The binding site on this target poses a mixed chemical problem. Its centre is greasy, lined by leucine, isoleucine, valine and alanine side chains on neighbouring helices, while its rim is charged, mostly with arginine and lysine but also with glutamate and aspartate. A binder has to bury nonpolar surface in the middle and place charges sensibly around it. The target is a DNA-binding transcriptional regulator of the HxlR family, from bacteria, and the sequence used may be one domain of it.

Target sequence: MFPRSSPTPLPQPVPAGELAACPASDTFRRVGDKWSMLLVILLGTRPYRFNALHRSIEGISQRMLTRTLRTLETDGLVHREVFPTVPPSVEYSLTPLGRTLLEPLSALADWAVRHDDEIRAARAHAAEAGRAAGNGPGEHPPRTRALPSRTHRPEVTP

The binder is a 63-residue helical miniprotein. Its first two helices supply most of the contacts, and its later helices and loops supply the rest.

Starting design: PSEDERIRAAVIGAILADATGDPTLRRVMARVLREASPDDQRRMREYFRDYFDDPDEFFRRFR

Every structure and every binding outcome described here is a computer prediction; none has been measured. Each candidate is compared with the working design, the best found up to that point, which at the outset is the starting design.

Candidate 1: A9R

Ala9 sits on the binder's first helix, where its small side chain packs against the target's Gly44 and Thr45. The mutation puts a long, positively charged arginine there. The candidate is a much poorer predicted binder, and the working design stands. The model gives no reliable placement for Arg9, so its contacts cannot be read; a likely reason is that so large a side chain does not fit where alanine sat close to the target.

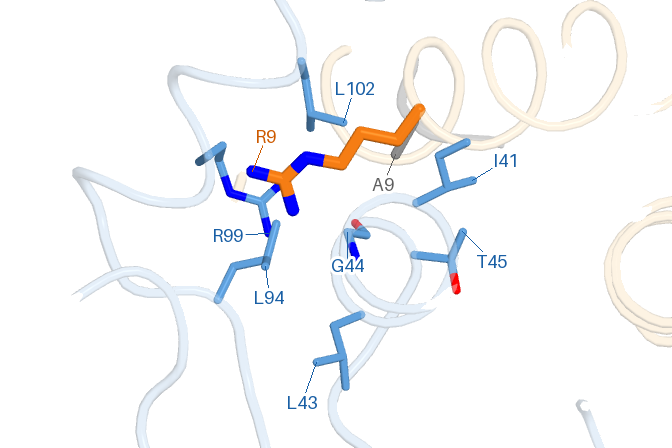
A9R laid onto the earlier design's pose, near Gly44, Thr45 and Arg99 of the target, with the old side chain in gray, the new one in orange and target residues in blue. Dashes in these pictures mark polar contacts in a single prediction; the description keeps to bonds found in a majority of the models.

Candidate 2: L16F/E35D

Leu16, on the first helix, packs against the target's Leu105, Leu108 and Ala109. Glu35, on the second helix, has no steady target contact. Phenylalanine replaces the first and aspartate the second. Predicted binding is reduced, and neither mutation is kept. Neither new residue is placed with confidence. The bulkier aromatic ring may suit the leucine's position badly, but the pair was not separated.

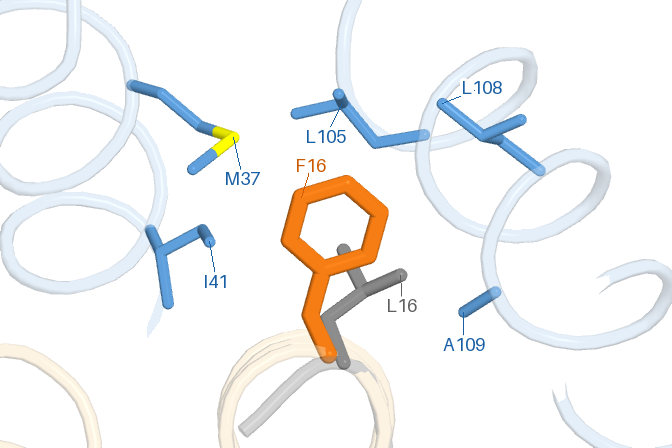
L16F beside Leu105, Leu108 and Ala109 of the target.

Candidate 3: R31H/F52Y

Arg31, on the second helix, hydrogen-bonds to the target's Ser56 and packs on it. Phe52, in a loop, packs on the target's Arg145. They become histidine and tyrosine. This is a poorer predicted binder, so the starting design remains the working design. The new contacts are too uncertain to interpret. Losing the long, charged arginine could account for the result, though the share of each mutation is unknown.

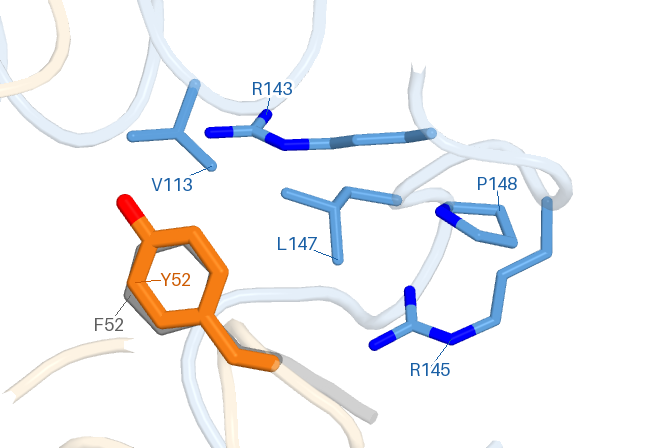
F52Y near Val113, Arg145 and Leu147 of the target.

Candidate 4: G13E

Gly13 lies on the first helix and makes only light contact with the target's Ile41. Glutamate adds both bulk and negative charge. Predicted binding is much reduced, and the glycine is retained. No dependable position emerges for Glu13. The probable difficulty is a charged side chain introduced beside a nonpolar isoleucine.

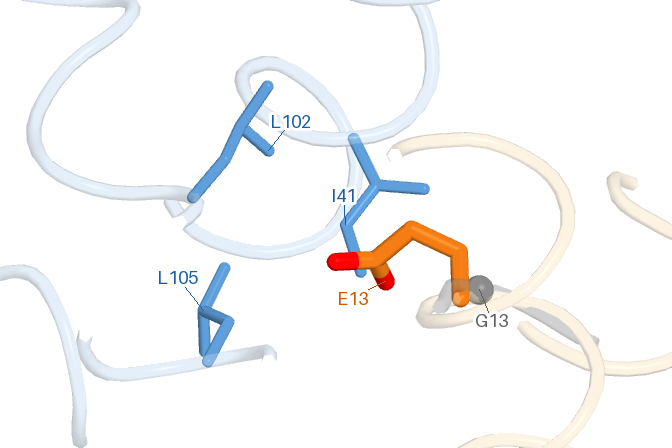
G13E laid onto the earlier design's pose, near Ile41, Leu102 and Leu105 of the target.

Candidate 5: E5R/L16A

Both residues are on the first helix. Glu5 packs on the target's Arg99 and forms a salt bridge with it, while Leu16 packs on Leu105, Leu108 and Ala109. The first mutation reverses a charge and the second trims a large nonpolar side chain. Together they give a much poorer predicted binder, and the working design is unchanged. Neither replacement has a reliable modelled position. Either the lost charge pairing or the lost nonpolar bulk could be responsible, and this candidate cannot tell them apart.

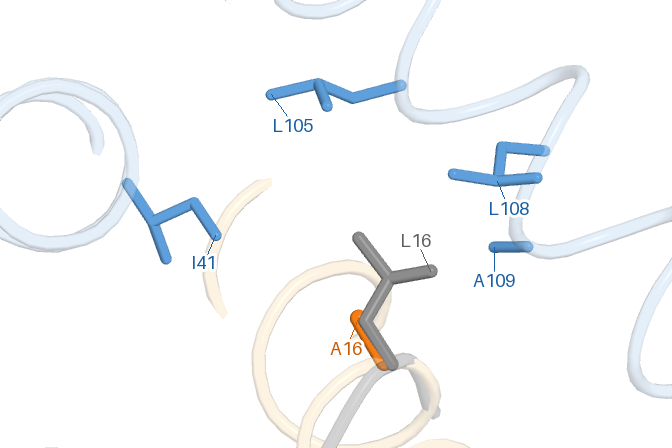
L16A laid onto the earlier design's pose, near Leu105, Leu108 and Ala109 of the target.

Candidate 6: R6T

Arg6, near the start of the first helix, packs on the target's Thr45. Threonine is shorter and uncharged. Predicted binding is essentially unchanged, so the mutation is not carried forward. Thr6 still packs on Thr45, and the binder's Ala9 gains contact with the target's Leu102. The arginine's charge seems to matter little here, as the contact survives without it.

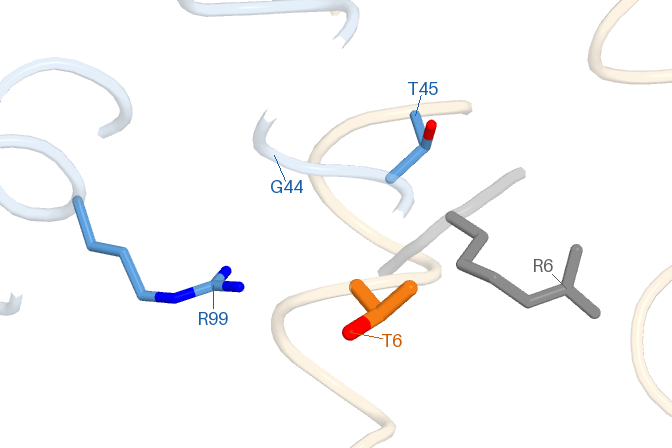
R6T near Gly44, Thr45 and Arg99 of the target.

Candidate 7: E5K

Here Glu5 changes alone. In the working design it pairs with the target's Arg99 through a salt bridge and packs on it. Lysine swaps the negative charge for a positive one. The result is a much poorer predicted binder, and Glu5 stays. Lys5 has no confident placement, but the simplest inference is that two positive charges now repel where opposite charges attracted.

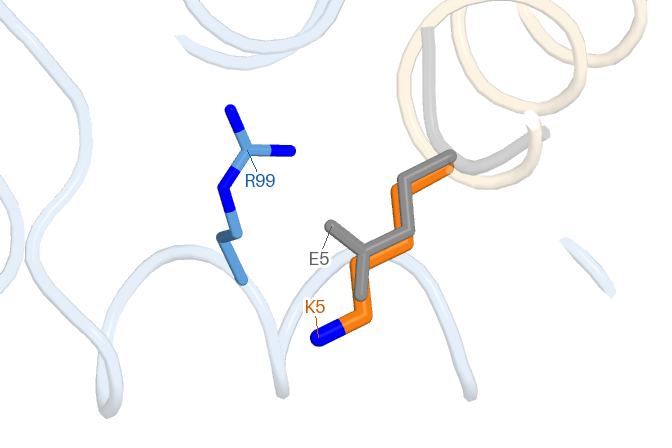
E5K near Arg99 of the target.

Candidate 8: I12A

Ile12 faces the target from the first helix, packing on Leu105 and Ser106. Alanine keeps the position nonpolar but removes most of the side chain. Predicted binding is much reduced, and the isoleucine remains in the working design. The model does not settle on a trustworthy arrangement for Ala12. Presumably the shorter side chain fills too little of the space beside the target's leucine.

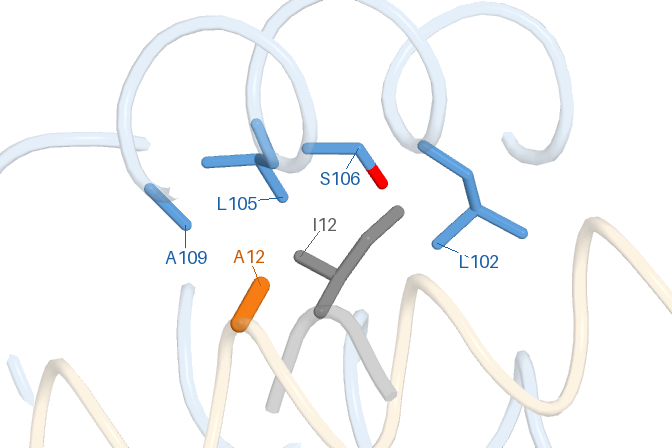
I12A near Leu102, Leu105 and Ser106 of the target.

Candidate 9: L25M

Leu25, on the second helix, only grazes the target's Leu38 and Ile41. Methionine is also nonpolar, but unbranched and more flexible. This candidate is a better predicted binder, so L25M is carried forward into a new working design. Met25 makes the same light contacts as before, and the neighbouring Thr24 of the binder even loses its packing on Leu38. The contacts therefore do not explain the gain.

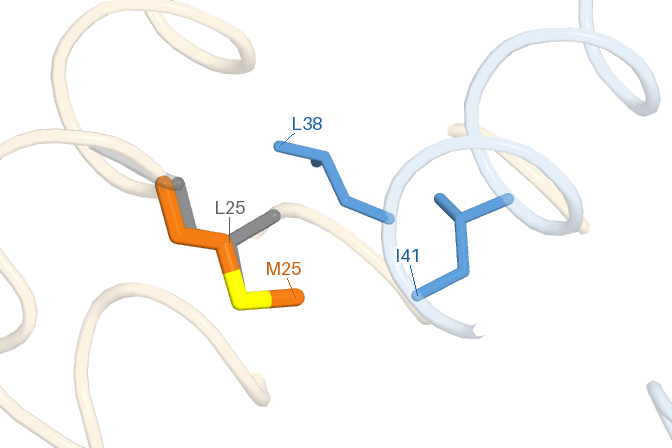
L25M near Leu38 and Ile41 of the target.

Candidate 10: P1F

Pro1, in the loop at the binder's start, packs on the target's Arg99. The mutation introduces a large aromatic ring. Predicted binding is about the same, and the proline is kept. Phe1 packs on Arg99 too. The added aromatic surface appears to bring little, since it reaches no further target residue.

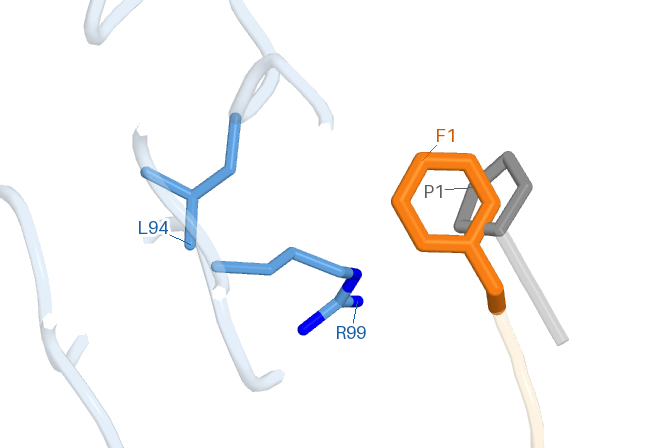
P1F near Leu94 and Arg99 of the target.

Candidate 11: R6K

Arg6 still packs on the target's Thr45. Lysine preserves its positive charge and much of its length. The predicted binding does not change appreciably, and the working design keeps Arg6. Lys6 retains the Thr45 contact, while Arg8 of the binder gains a hydrogen bond to the target's Ser106. Such a conservative exchange probably leaves the local chemistry much as it was.

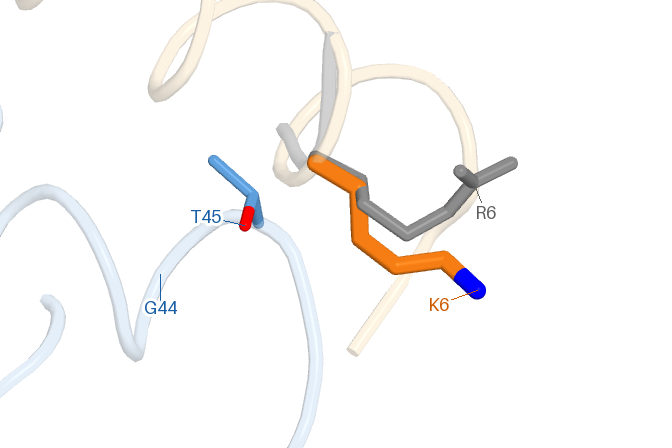
R6K near Gly44 and Thr45 of the target, with the old binder laid onto the new pose.

Candidate 12: V28K

Val28, on the second helix, packs into a nonpolar group on the target: Leu38, Leu42 and Ile57. Lysine is longer and positively charged. This is a much poorer predicted binder, and the valine remains. Lys28 has no confident position. The likely cost is placing a charge among greasy side chains that offer it no partner.

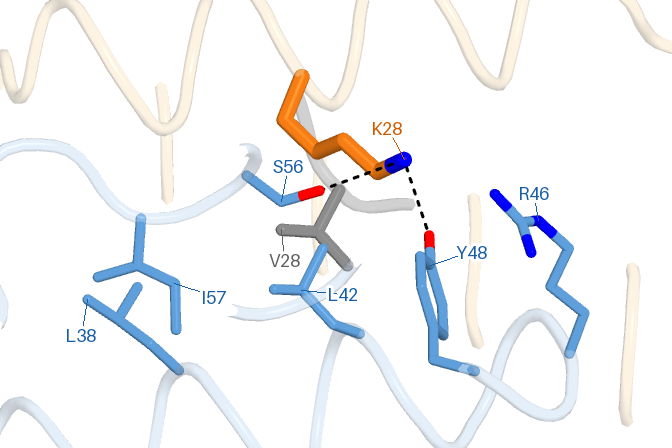
V28K near Leu38, Leu42 and Ile57 of the target.

Candidate 13: L16Y/V28R

Two nonpolar contacts change at once. Leu16 packs on the target's Leu105, Leu108 and Ala109; Val28 packs on Leu38, Leu42 and Ile57. Tyrosine takes the first position and arginine the second. Predicted binding falls by a large margin, and neither mutation is retained. Neither new side chain is reliably placed. The arginine's charge is a plausible cause, given the result for V28K, but the tyrosine may contribute as well.

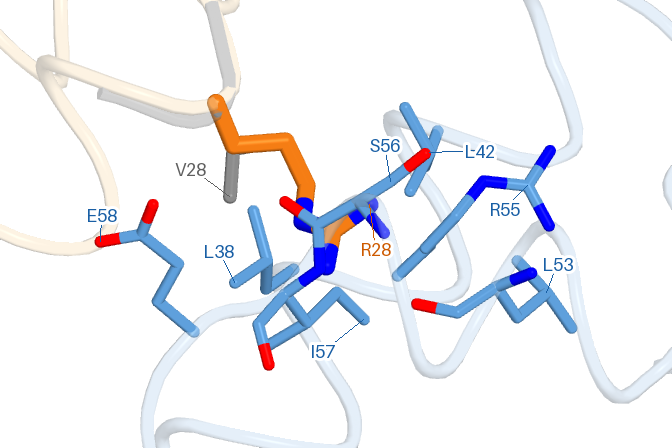
V28R laid onto the earlier design's pose, near Leu38, Leu42 and Ile57 of the target.

Candidate 14: R8K/I12R

Arg8, on the first helix, has no steady target contact in the working design. Ile12 packs on the target's Leu102, Leu105 and Ser106. The mutations put lysine at the first position and arginine at the second. The pair is a much poorer predicted binder, and the working design stands. No contact of either new residue can be trusted. The charge brought in by Arg12 beside two leucines is the more probable fault, although the two mutations were not tested apart.

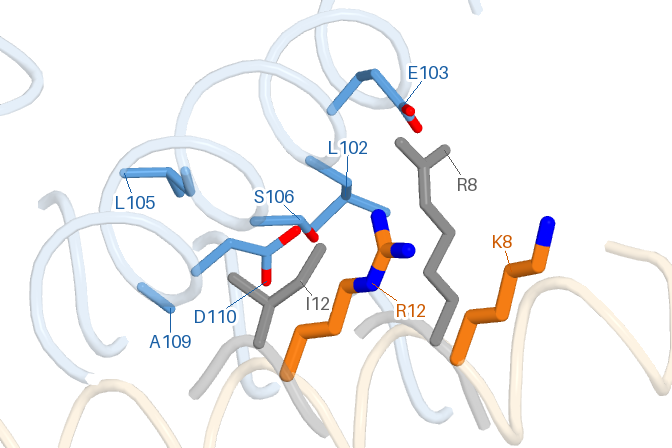
I12R and R8K near Leu102, Leu105 and Ser106 of the target.

Candidate 15: R6F/R27E

Arg6 packs on the target's Thr45. Arg27, on the second helix, forms a salt bridge with the target's Glu58. Phenylalanine and glutamate replace them. The candidate is a poorer predicted binder and is not carried forward. Phe6 keeps its packing on Thr45, and the binder's Arg31 gains a side-chain hydrogen bond to the backbone of Ser56. Glu27, however, now sits against Glu58 with a like charge, and that repulsion is the likelier reason, with some doubt left by the paired mutation.

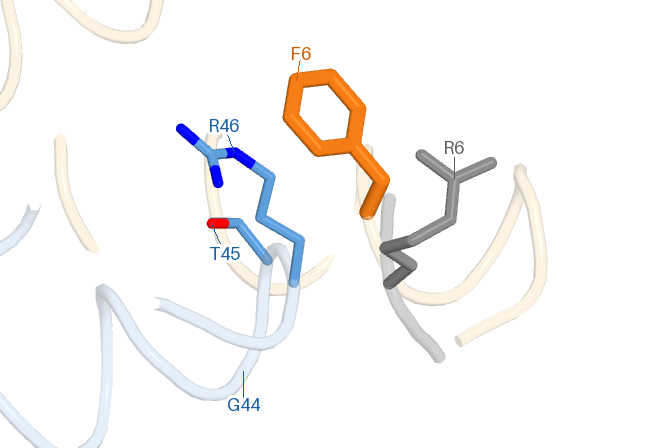
R6F near Gly44, Thr45 and Arg46 of the target.

Candidate 16: A10E/A19W

Both alanines are on the first helix and lightly placed: Ala10 grazes the target's Thr45, and Ala19 grazes Ala112 and Arg123. One gives way to a charged glutamate, the other to a bulky tryptophan. Predicted binding is much reduced, and both alanines stay. The model offers no dependable pose for either replacement. Excess size is a reasonable suspicion at both positions, but the effects cannot be divided.

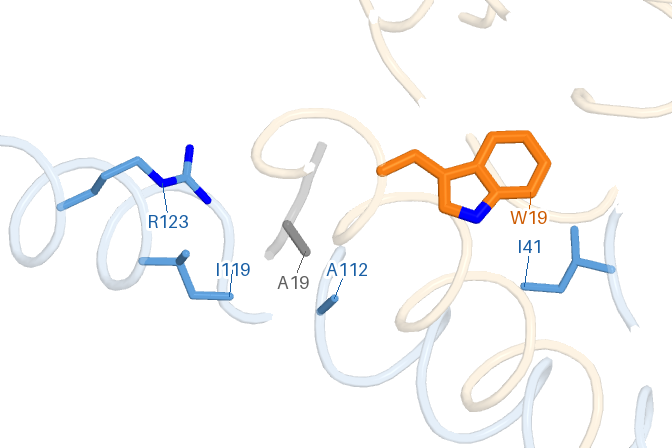
A19W laid onto the earlier design's pose, near Ala112, Ile119 and Arg123 of the target.

Candidate 17: I12T/F52Y

Ile12 packs on the target's Leu102, Leu105 and Ser106, and Phe52 packs on Val113. Threonine is smaller and carries a hydroxyl; tyrosine adds a hydroxyl to the aromatic ring. This pair makes a better predicted binder, and both mutations enter the working design alongside L25M. Thr12 keeps Leu105 and Ser106 but gives up Leu102, while Tyr52 only brushes Val113. The binder's pose also shifts. With contacts at both positions reduced, the listed interactions do not explain the improvement, nor which mutation brings it.

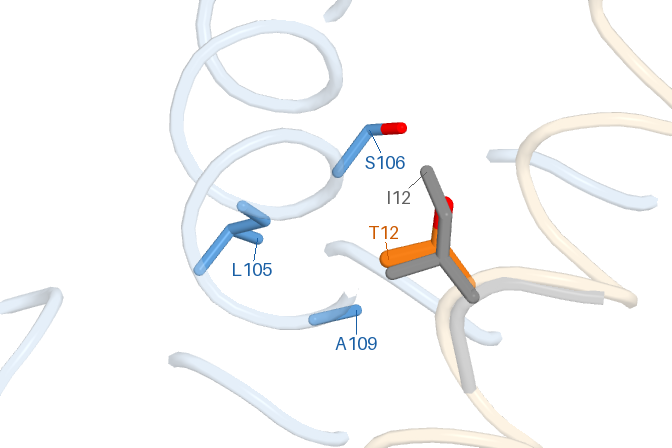
I12T near Leu105, Ser106 and Ala109 of the target, with the old binder laid onto the new pose.

Candidate 18: V28Y

Val28 continues to pack on the target's Leu38, Leu42 and Ile57. Tyrosine is uncharged, but much larger and aromatic, with a polar hydroxyl. It makes a much poorer predicted binder, and Val28 is kept. Tyr28 has no confident placement. As no charge is introduced this time, size is the probable obstacle, perhaps with some cost from the hydroxyl.

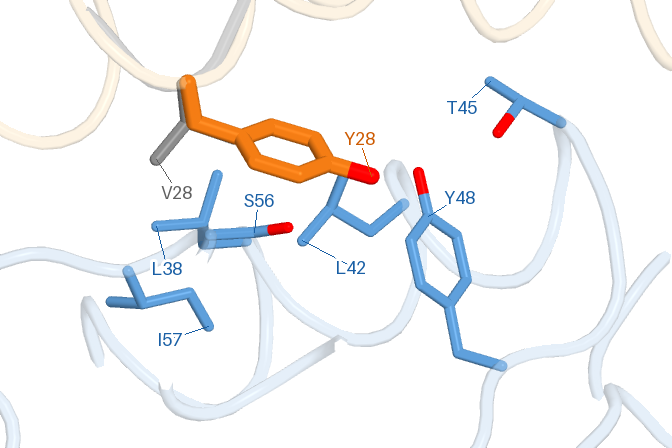
V28Y laid onto the earlier design's pose, near Leu38, Leu42 and Ile57 of the target.

Candidate 19: I15L/A19V

Ile15, on the first helix, packs on the target's Ala109 and Val113; Ala19, one turn further along, only grazes Ala112. Leucine rearranges the same nonpolar bulk, and valine adds a little. Predicted binding is much improved, and both mutations join the working design. Leu15 keeps its two partners, while Val19 now packs on Ala112 and Val113. Elsewhere, the binder's Pro1 reaches Arg46, and its Arg8 packs on Leu102 and Ser106. The extra nonpolar contact at Val19 may help, though I15L was not tested separately.

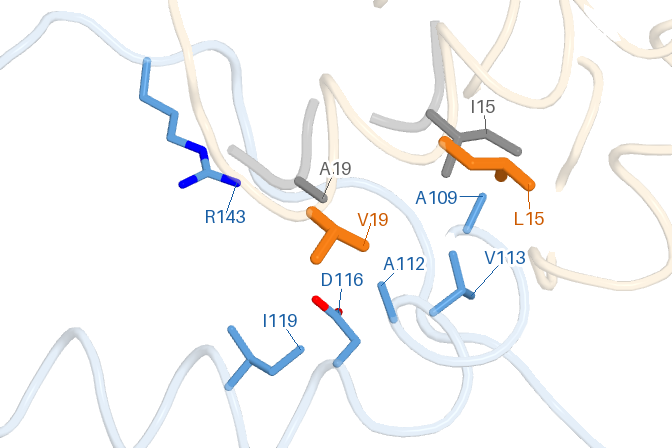
A19V and I15L near Ala109, Ala112 and Val113 of the target.

The overall best is this last working design, a much better predicted binder than the starting design. It carries I12T, I15L, A19V, L25M and F52Y.

Final design: PSEDERIRAAVTGALLADVTGDPTMRRVMARVLREASPDDQRRMREYFRDYYDDPDEFFRRFR

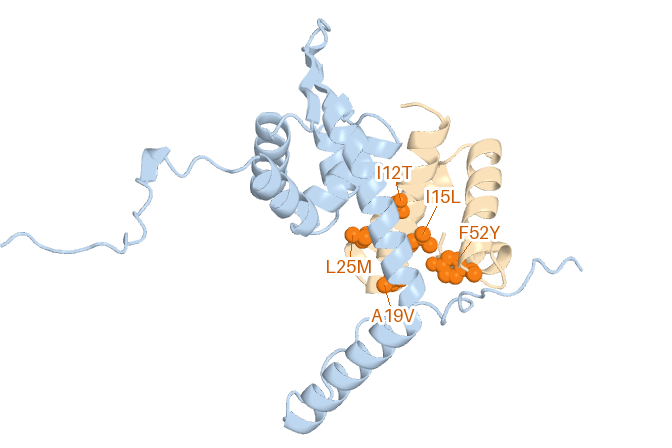
The whole final complex, with the target in pale blue, the binder in pale orange and the side chains that differ from the starting design as orange spheres.

What this target wants from a binder

The predictions favor a first helix that presents modest nonpolar side chains to the target's central helices. Leu15, Leu16 and Val19 of the final design pack there, against Ala109, Ala112 and Val113. At position 16, phenylalanine, alanine and tyrosine all appear in poorer candidates, but always with a second mutation, so the preference for leucine is likely rather than isolated. Position 19 accepts valine in the best design, whereas tryptophan appears only in a much poorer pair.

Position 12 favors a medium-sized side chain. Isoleucine serves, and threonine is accepted together with F52Y; alanine alone is much poorer, as is arginine when paired with R8K. Position 28 calls for a compact nonpolar residue: valine packs on Leu38, Leu42 and Ile57, while lysine and tyrosine each fail on their own in the predictions. Small residues are favored where the helix runs close to the target, with alanine at position 9 and glycine at position 13.

Around the rim, charge should complement the target. Glu5 pairs with Arg99, and its reversal to lysine alone is costly. Arg27 pairs with Glu58, and Asp22 with Lys34; the first of these is supported by a paired candidate, the second only by its contact. Arg31 and Tyr51 add hydrogen bonds to Ser56 and Asp110.

Positions 1 and 6 are tolerant: proline or phenylalanine at the first, and arginine, lysine or threonine at the second, give similar predictions. What the predictions advise against is charge in the greasy centre, bulk where the helix sits close, and like charges facing each other at the rim. The benefit of L25M remains real in the predictions but unexplained by its contacts.